# Design review: a three-stranded minibinder on a RelE/ParE family toxin

The target is a type II toxin-antitoxin system RelE/ParE family toxin from Paraburkholderia; the sequence may be one domain of it. The binder is an 86-residue minibinder.

Target: MTIVSFACRDTAALFAGRRIPRFVAIEAAAMRKLQQVHAAVTLSFLRVQGRRLEPSNGDLAGSYSIRINGQWRICFDFANGEASQVRIIDYH

Starting binder: QEEEYEVVDVMWVDKPDDPEGDAILVHLDNGQTFIINLSDYEDDPLGKKLIKLVKKADEGEDDEEIEEEIEELMFKIAEKVLKKLQ

Here is the predicted structure of the unmutated complex.
């Protein structure tokens, strides 16, 4: 359970199941990726130590941009298992 | 059999403040998520092919076949990494 806020009304409406005209071409891909962000429980950072993965003690908090395709991104801030300020952005 | 995980999804992620921050976000069937830094795979044949395809897709028009191939390569890399961890 991770999406706690949206920075974009259209993105929030899309996630709630509404058809949004400007997102129509990416609707299925955007919804799938938003649902994956929402379902994420933890972020674990890969740390190579003798070919073993160890949990990062470091904070994974920060701004993230998930690729939908060459033009569109889902941007959000991540902290404490929560994604906030979620928005779909046109990256022409 | 015990603590066996499967990759259920992958996403290309970047961090706006980190020029080497391109990564694969890997979602496992137990709800865990990893980040794999692509800088660690620049010399791997799968990583090289992936980076080329993403660059091509970013410079071109929408192409579902290219996007599907990008996702396939990310799955292959994620499964390869997960296999090393188990």
């Amino acid at each position: 359970m991770t999406i706690v806020s949206f920075a974009c009304r259209d993105t929030a409406a899309l996630f709630a199941g509404r058809r949004i005209p400007r997102f129509v071409a990416i609707e299925a891909a955007a919804m799938r990726k938003l649902q994956q962000v929402h379902a994420a429980v933890t972020l674990s950072f890969l740390r190579v130590q003798g070919r073993r993965l160890e949990p990062s003690n470091g904070d994974l908090a920060g701004s993230y941009s998930i690729r939908i395709n060459g033009q569109w991104r889902i941007c959000f801030d991540f902290a404490n298992g929560e994604a906030s300020q979620v928005r779909i952005i046109d990256y022409h | 059999q015990e603590e066996e995980y499967e990759v259920v999804d992958v996403m290309w992620v970047d961090k706006p403040d980190d020029p080497e921050g391109d990564a694969i976000l890997v979602h496992l069937d137990n709800g865990q998520t990893f980040i794999i830094n692509l800088s660690d795979y620049e010399d791997d044949p799968l990583g090289k092919k992936l980076i080329k395809l993403v660059k091509k897709a970013d410079e071109g028009e929408d192409d579902e076949e290219i996007e599907e191939e990008i996702e396939e390569l990310m799955f292959k890399i994620a499964e390869k990494v997960l296999k090393k961890l188990q």

The interfaces were modelled and the binding effects predicted from those models; nothing here was measured.

The site combines three features. Two target strands, around Ser63 to Arg67 and Val41 to Leu46, offer backbone for pairing. Arg32, Arg67 and Arg73 supply positive charge. Tyr64, Ile66, Val37, Phe45 and Leu53 offer greasy or aromatic surface. In the starting model, binder strand 1 ran along the first target strand and binder strand 3 met the second. Binder Asp9, Asp58, Glu67 and Glu71 formed salt bridges with the arginines.

## Val13Leu/Asp14Thr/Pro16Ile

Judged against the starting design, the Val13Leu/Asp14Thr/Pro16Ile variant's predicted hold on the target was far firmer, and it became the parent. All three positions lie on or just after strand 1. Val13 had packed on target Tyr64; Leu13 reached Ile66 too. Thr14 kept the backbone pairing with Ser65 but lost Asp14's additional hydrogen bond. Ile16 added backbone pairing with Ser63 and packing on Tyr64. The larger nonpolar side chains probably helped, though the three changes were not separated.

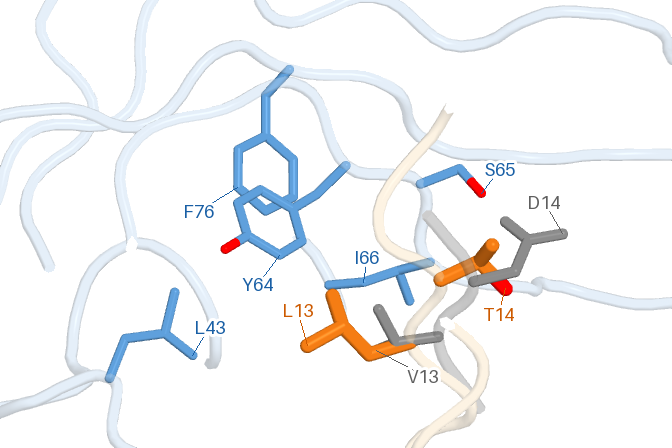
Close-up of Val13Leu and Asp14Thr with target residues Tyr64, Ser65 and Ile66; the old side chains are gray, the new ones orange and the target's residues blue. Throughout, dashed lines are the polar contacts of just the one model drawn; the discussion ignores those that don't recur across predictions.

## Asp9Asn/Ile16Thr

Predicted binding with Asp9Asn/Ile16Thr held about level, so the parent stayed. On strand 1, Asn9 gave up the salt bridge with target Arg32, as expected for a neutral side chain, but packed on Gln36. Thr16 kept Ile16's backbone pairing with Ser63 and its packing on Ser63 and Tyr64, and its side chain added a hydrogen bond to the backbone of Ser63. That gain may have offset the lost charge pair.

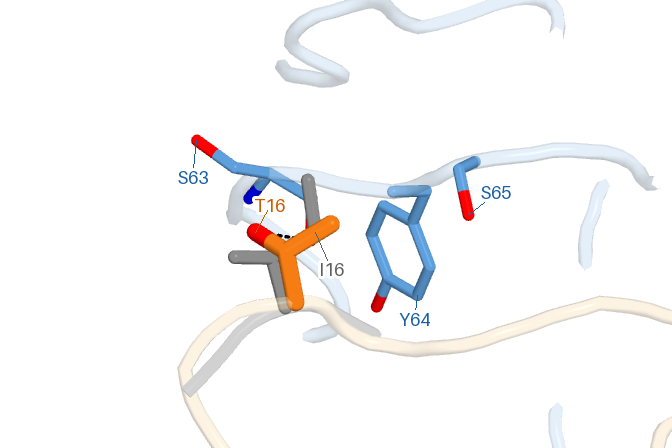
Close-up of Ile16Thr with target residues Ser63, Tyr64 and Ser65.

## His27Phe/Gln32Glu/Asn37Pro/Leu46Thr

Quick pass on His27Phe/Gln32Glu/Asn37Pro/Leu46Thr: the set was predicted to help binding, and all four changes were carried forward. On strand 2, His27 had hydrogen-bonded to target Gln36 and packed on it; Phe27 dropped the hydrogen bond but packed on both Gln36 and Val37. On strand 3, Pro37 gained packing on Phe45, while Glu32 only grazed Thr42. Thr46, on helix 1, touched nothing, as Leu46 had before it. Added nonpolar contact from Phe27 and Pro37 is a plausible reason, but neither was tested alone.

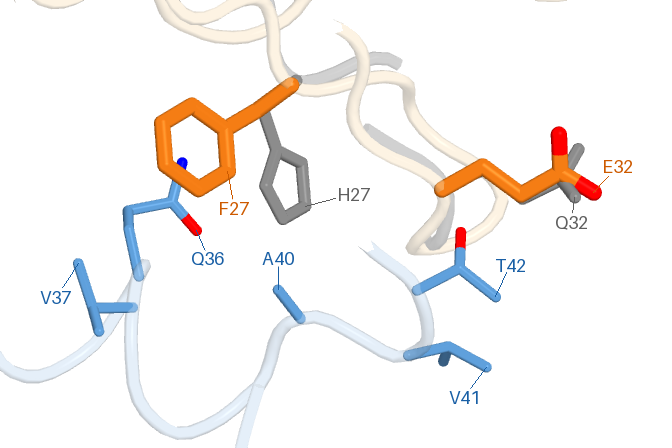
Close-up of His27Phe and Gln32Glu with target residues Gln36, Val37 and Thr42.

## Phe27Leu/Glu32Asn/Asp58Glu/Glu67Phe

Binding of the binder after Phe27Leu/Glu32Asn/Asp58Glu/Glu67Phe was predicted to be far worse than that of the parent, which was kept. Leu27 lost the packing on target Val37, and Asn32 made only slight contact with Val41. On the helices, Glu58 lost Asp58's salt bridges with Arg67 and Arg73, and Phe67 replaced Glu67's salt bridge with packing on Arg67. The whole pose moved, and Trp12 lost its pairing with Arg67. Losing negative charge beside the arginines probably hurt, but the shift blurs each change's share.

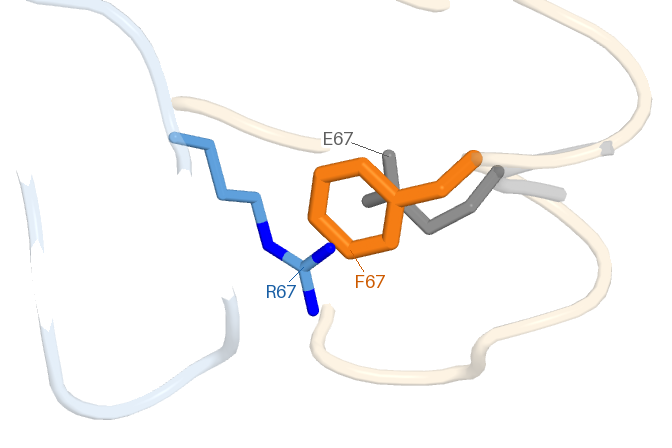
Close-up of Glu67Phe with target Arg67, the old binder laid onto the new pose.

## Ile16Val/Asn30Gln/Glu71Gln

Ile16Val/Asn30Gln/Glu71Gln: no real change in predicted binding, and the parent stayed. Val16 kept every contact Ile16 had made with target Ser63 and Tyr64. Gln30, in a loop, grazed Val41 just as Asn30 had. On helix 2, Gln71 lost the salt bridge with Arg32 and merely brushed it. Asp9 still paired with that arginine, which may be why the loss cost little.

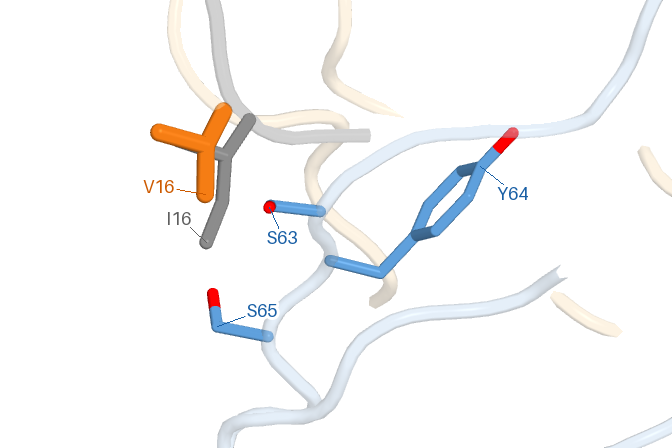
Close-up of Ile16Val with target residues Ser63, Tyr64 and Ser65.

## Lys15Phe/Ile16Glu/Asp58Glu

What Lys15Phe/Ile16Glu/Asp58Glu produced, where the target was concerned, was predicted binding much like the parent's, so nothing was adopted. Phe15 packed on target Tyr64, as Lys15 had. Glu16 kept Ile16's contacts and added a salt bridge with Arg73 and hydrogen bonds to Ser65 and Tyr91. On helix 1, Glu58 held Arg73 but lost Arg67. The new charge pair at position 16 may have balanced that loss.

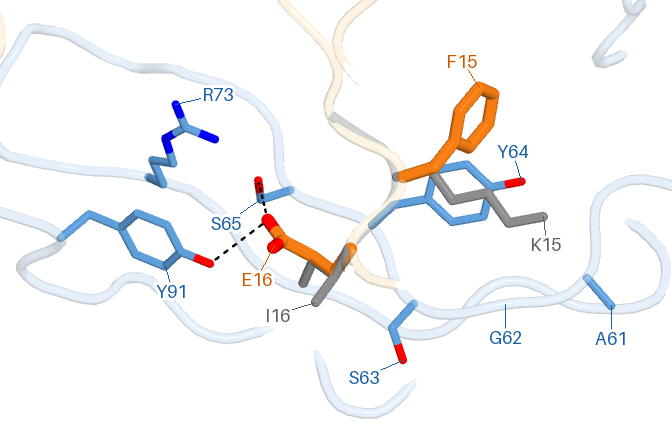
Close-up of Ile16Glu and Lys15Phe with target residues Ser63, Tyr64, Ser65, Arg73 and Tyr91.

## Glu32Gln/Ile35Ser

Judged against the parent, the Glu32Gln/Ile35Ser variant's predicted hold on the target was neither firmer nor looser, and the parent stayed. Gln32 lost a slight touch on target Thr42. On strand 3, Ile35 had packed on Leu43 and Phe45 and paired with the backbone of Ser44 and Leu46; the small, polar Ser35 kept only Phe45 and the Leu46 pairing. The contacts do not explain why so much could go without a predicted cost.

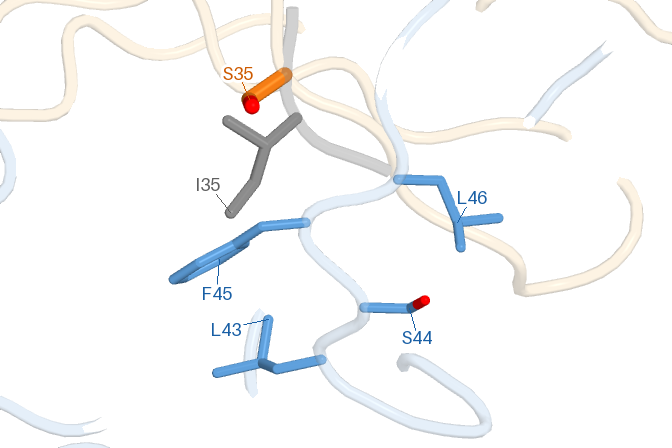
Close-up of Ile35Ser with target residues Leu43, Ser44, Phe45 and Leu46.

## Met11Trp/Trp12Leu/Glu67Tyr

Predicted binding with Met11Trp/Trp12Leu/Glu67Tyr worsened, and the changes were dropped. On strand 1, Trp11 kept Met11's packing on target Lys33, Gln36 and Ile66 and added Val37. Its neighbor Leu12 lost Trp12's backbone pairing with Arg67 and the packing there. On helix 2, Tyr67 packed on Arg67 but gave up Glu67's salt bridge. Weaker engagement of Arg67 is the likeliest cause, with the two losses unseparated.

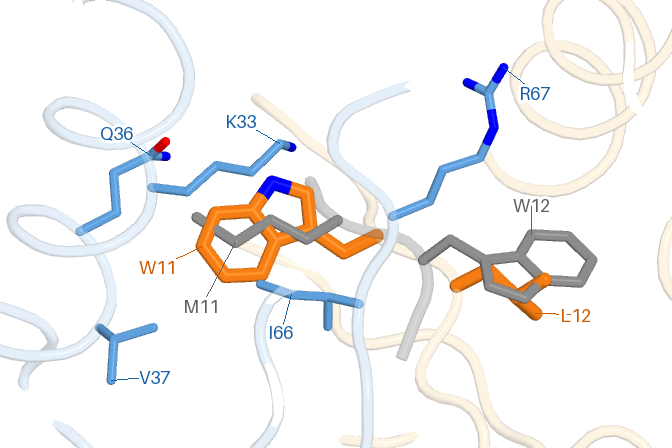
Close-up of Met11Trp and Trp12Leu with target residues Lys33, Gln36, Val37, Ile66 and Arg67.

## Thr33Ala/Asp40Pro

Quick pass on Thr33Ala/Asp40Pro: the pair was predicted to help binding, and it became the new parent. On strand 3, Ala33 kept the backbone pairing with target Thr42 and Ser44 and lost only the Thr33 side chain's hydrogen bond to the backbone of Thr42. In the following loop, Asp40 had just grazed Val48, whereas Pro40 packed on it. Replacing a charged side chain with a nonpolar one beside a valine may account for the gain, though Ala33 could have contributed.

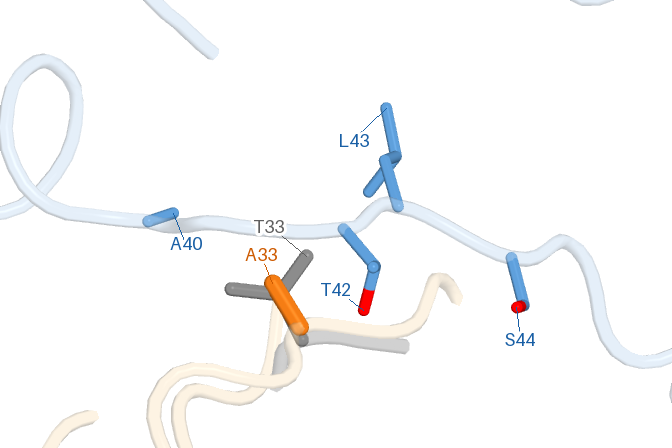
Close-up of Thr33Ala with target residues Thr42, Leu43 and Ser44.

## Leu25Tyr/Asp58Gln/Ile70Gln

Binding of the binder after Leu25Tyr/Asp58Gln/Ile70Gln was predicted to be worse than that of the parent, which remained. On strand 2, Tyr25 gained packing on target Val37 and Thr42 and a hydrogen bond to Thr42. On the helices, Gln58 lost both arginine salt bridges, and Gln70 lost a faint touch on Arg67. The pose shifted again, and Trp12 came away from Arg67. The missing charge at position 58 probably outweighed what Tyr25 gained.

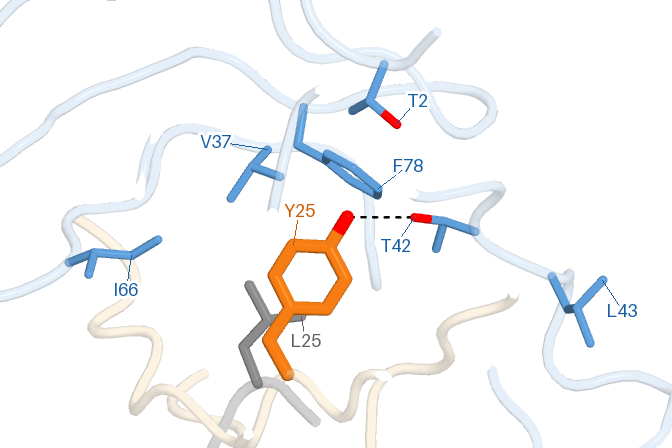
Close-up of Leu25Tyr with target residues Val37, Thr42, Leu43 and Ile66.

## Ala33Val/Ile35Leu

Ala33Val/Ile35Leu: a worse binder by prediction, and not adopted. Val33 packed on target Ala40 but lost Ala33's backbone pairing with Thr42 and Ser44. Leu35 kept the packing on Phe45 and the pairing with Leu46, losing Leu43 and the Ser44 pairing. The bulkier Val33 may have disturbed the strand's fit, but Leu35 changed alongside it.

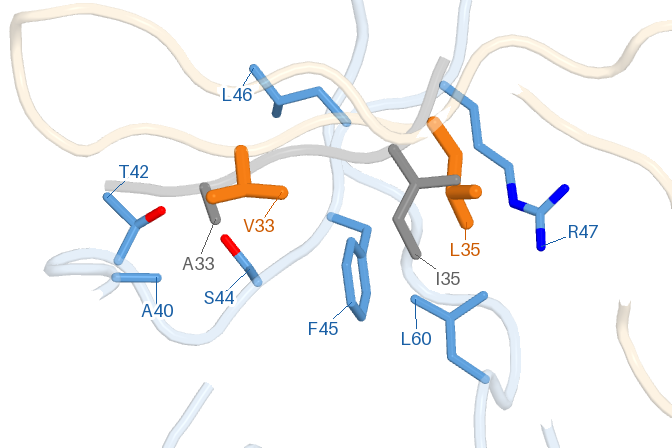
Close-up of Ile35Leu and Ala33Val with target residues Ala40, Thr42, Ser44, Phe45 and Leu46.

## Met11Ser/Gly31Met/Pro40Gln/Ile70Tyr

What Met11Ser/Gly31Met/Pro40Gln/Ile70Tyr produced, where the target was concerned, was far weaker predicted binding, and the parent stayed. Ser11 swapped Met11's packing on target Lys33, Gln36 and Ile66 for a hydrogen bond to Lys33. The other three kept or gained contacts: Met31 still paired with Val41 and packed on it, Gln40 still packed on Val48 and its side chain bonded to that residue's backbone, and Tyr70 bonded to Arg67 and packed on it. Ser11's lost nonpolar surface is a likely contributor, but does not clearly explain so large a drop.

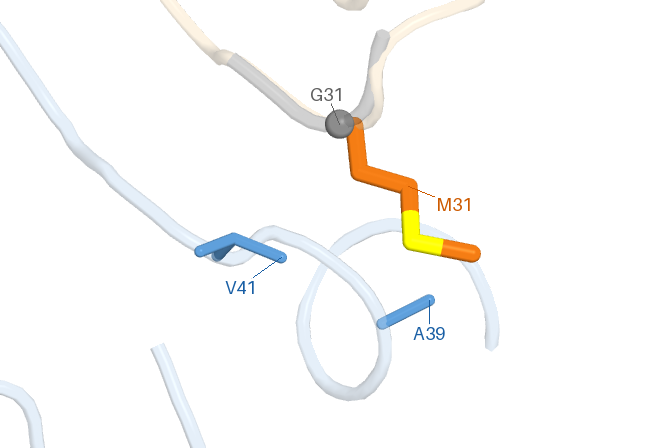
Close-up of Gly31Met with target residues Ala39 and Val41.

## Ile35Asn/Glu67Gln

Judged against the parent, the Ile35Asn/Glu67Gln variant's predicted hold on the target was looser, and it was set aside. Asn35 kept the pairing with target Ser44 and the packing on Phe45, and its side chain bonded to the backbone of Leu46, but it lost Leu43. Gln67 still packed on Asn69 without Glu67's salt bridge to Arg67. The lost charge is a reasonable suspect, unproven because Asn35 came with it.

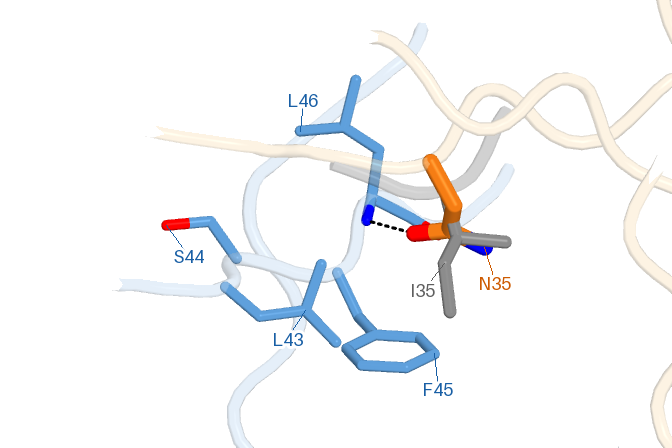
Close-up of Ile35Asn with target residues Leu43, Ser44, Phe45 and Leu46.

## Phe27Glu/Phe34Lys/Ala57Pro/Asp62Gln

Predicted binding with Phe27Glu/Phe34Lys/Ala57Pro/Asp62Gln worsened, leaving the parent in place. Phe27 had packed on target Gln36, Val37 and Ala40; Glu27 merely grazed Gln36. On strand 3, Lys34 kept Leu46 but lost Phe34's packing on Ser44. Pro57 lost slight contacts with Arg67 and Gly70, and Gln62 made only faint ones. Charged side chains probably suited this largely nonpolar patch less well than the aromatic rings.

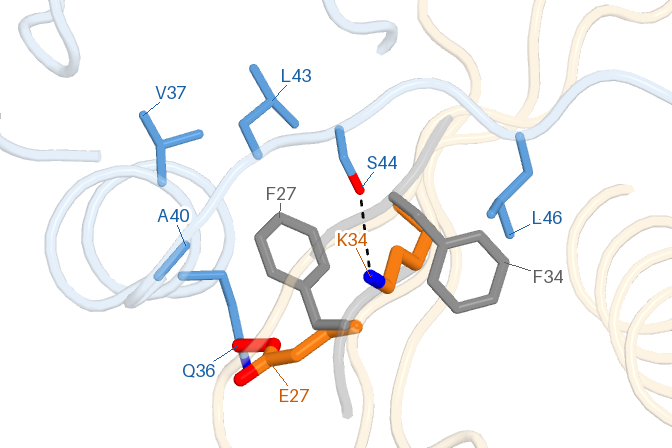
Close-up of Phe27Glu and Phe34Lys with target residues Gln36, Val37, Ala40, Ser44 and Leu46.

## Asp9Glu/Thr14Met/Asp58Ile

Quick pass on Asp9Glu/Thr14Met/Asp58Ile: the set was predicted to hurt binding, and the parent stayed. Glu9 kept Asp9's salt bridge with target Arg32 and its packing on Gln36. Met14 kept the pairing with Ser65 and added packing on Ser65, Arg67 and Arg73. Ile58 lost both arginine salt bridges, gaining only a backbone hydrogen bond to His92. An uncharged side chain facing two arginines is the likeliest fault.

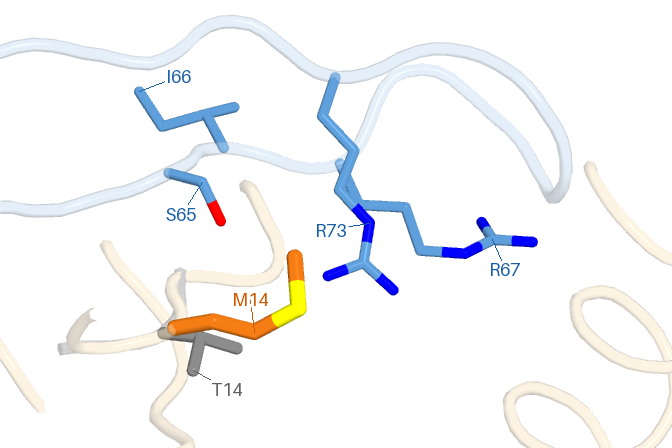
Close-up of Thr14Met with target residues Ser65, Ile66, Arg67 and Arg73.

## Glu6Lys/Ser39Lys

Binding of the binder after Glu6Lys/Ser39Lys was predicted to be on par with that of the parent, which was retained. Both positions sit in loops, and neither touched the target before or after. With no contact to alter, a level result is unsurprising.

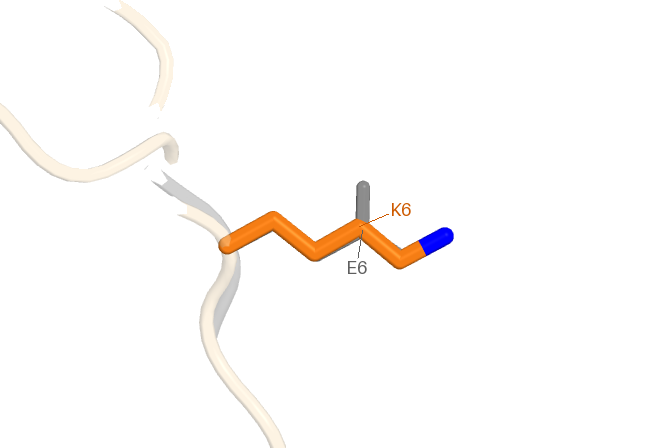
Close-up of Glu6Lys, with no target residue close enough to be drawn.

## Ile35Val/Ile51Val

Ile35Val/Ile51Val: no real change in predicted binding, so the parent stood. Val35 kept all of Ile35's packing on target Leu43 and Phe45 and its pairing with Ser44 and Leu46. On helix 1, position 51 touched nothing either way. Both swaps were between similar nonpolar side chains, which fits the outcome.

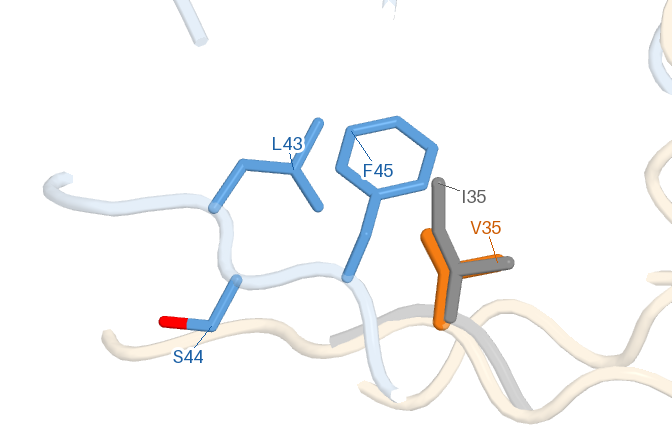
Close-up of Ile35Val with target residues Leu43, Ser44 and Phe45.

## Asp9Glu/Ile16Ser/Ala57Ile

What Asp9Glu/Ile16Ser/Ala57Ile produced, where the target was concerned, was weaker predicted binding, and it was not adopted. Glu9 again matched Asp9's contacts with target Arg32 and Gln36. Ser16 kept the pairing with Ser63 and added a side-chain hydrogen bond to its backbone, but lost Ile16's packing on Tyr64. Ile57 packed on Arg67. Ser16 may simply be too small to cover Tyr64, though Ile57 cannot be cleared.

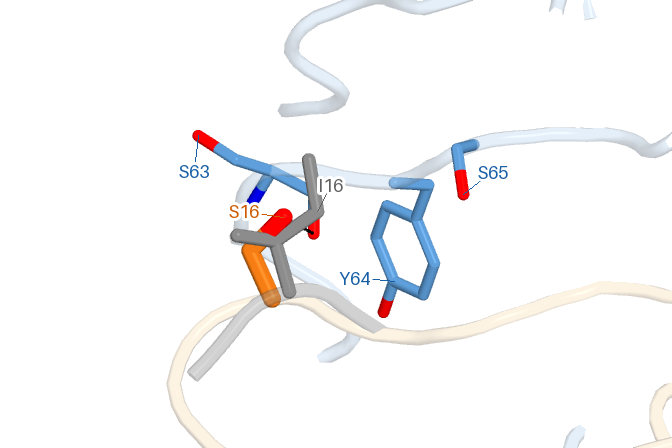
Close-up of Ile16Ser with target residues Ser63, Tyr64 and Ser65.

## The best design and what this target wants

The overall best was the parent set by Thr33Ala/Asp40Pro, which also carries the two earlier adopted sets. It was predicted to bind far better than the start.

Final binder: QEEEYEVVDVMWLTKIDDPEGDAILVFLDNGEAFIIPLSPYEDDPTGKKLIKLVKKADEGEDDEEIEEEIEELMFKIAEKVLKKLQ

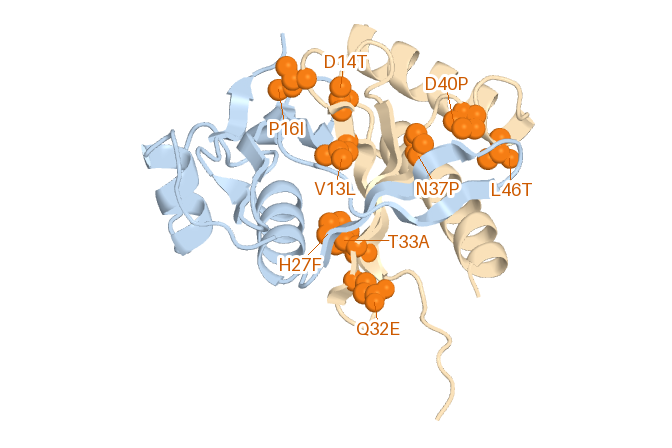
The whole final complex, target pale blue and binder pale orange, with the side chains that differ from the start as orange spheres.

The predictions favor a binder whose strands 1 and 3 pair with the target's two strands while its helices present negative charge to the arginines.

On strand 1, they favor a nonpolar Met11 over Ser or Trp and keeping Trp12 against Arg67, though all those swaps came in sets. Position 16 tolerated Ile, Val, Thr and Glu, all of which covered Tyr64; the set with Ser, which did not, fared worse. At position 9, Asn came through a level round, so the Arg32 salt bridge looks helpful rather than essential.

Phe27 is favored over Leu or Glu beside Val37. On strand 3, small Ala33 looks safer than Val, and position 35 accepted Val or even Ser, while the sets with Leu and Asn lost ground. Nonpolar Pro37 and Pro40 arrived in improving sets.

On the helices, Asp58 and Glu67 deserve the most protection. Every set that removed the negative charge at either position was predicted to be worse, though none tested that loss alone. Glu at 58 gave mixed results, holding level only where it still reached Arg73. Above all, avoid trading charge near Arg67 for greasy or neutral side chains, and do not assume that an added contact will raise the predicted binding.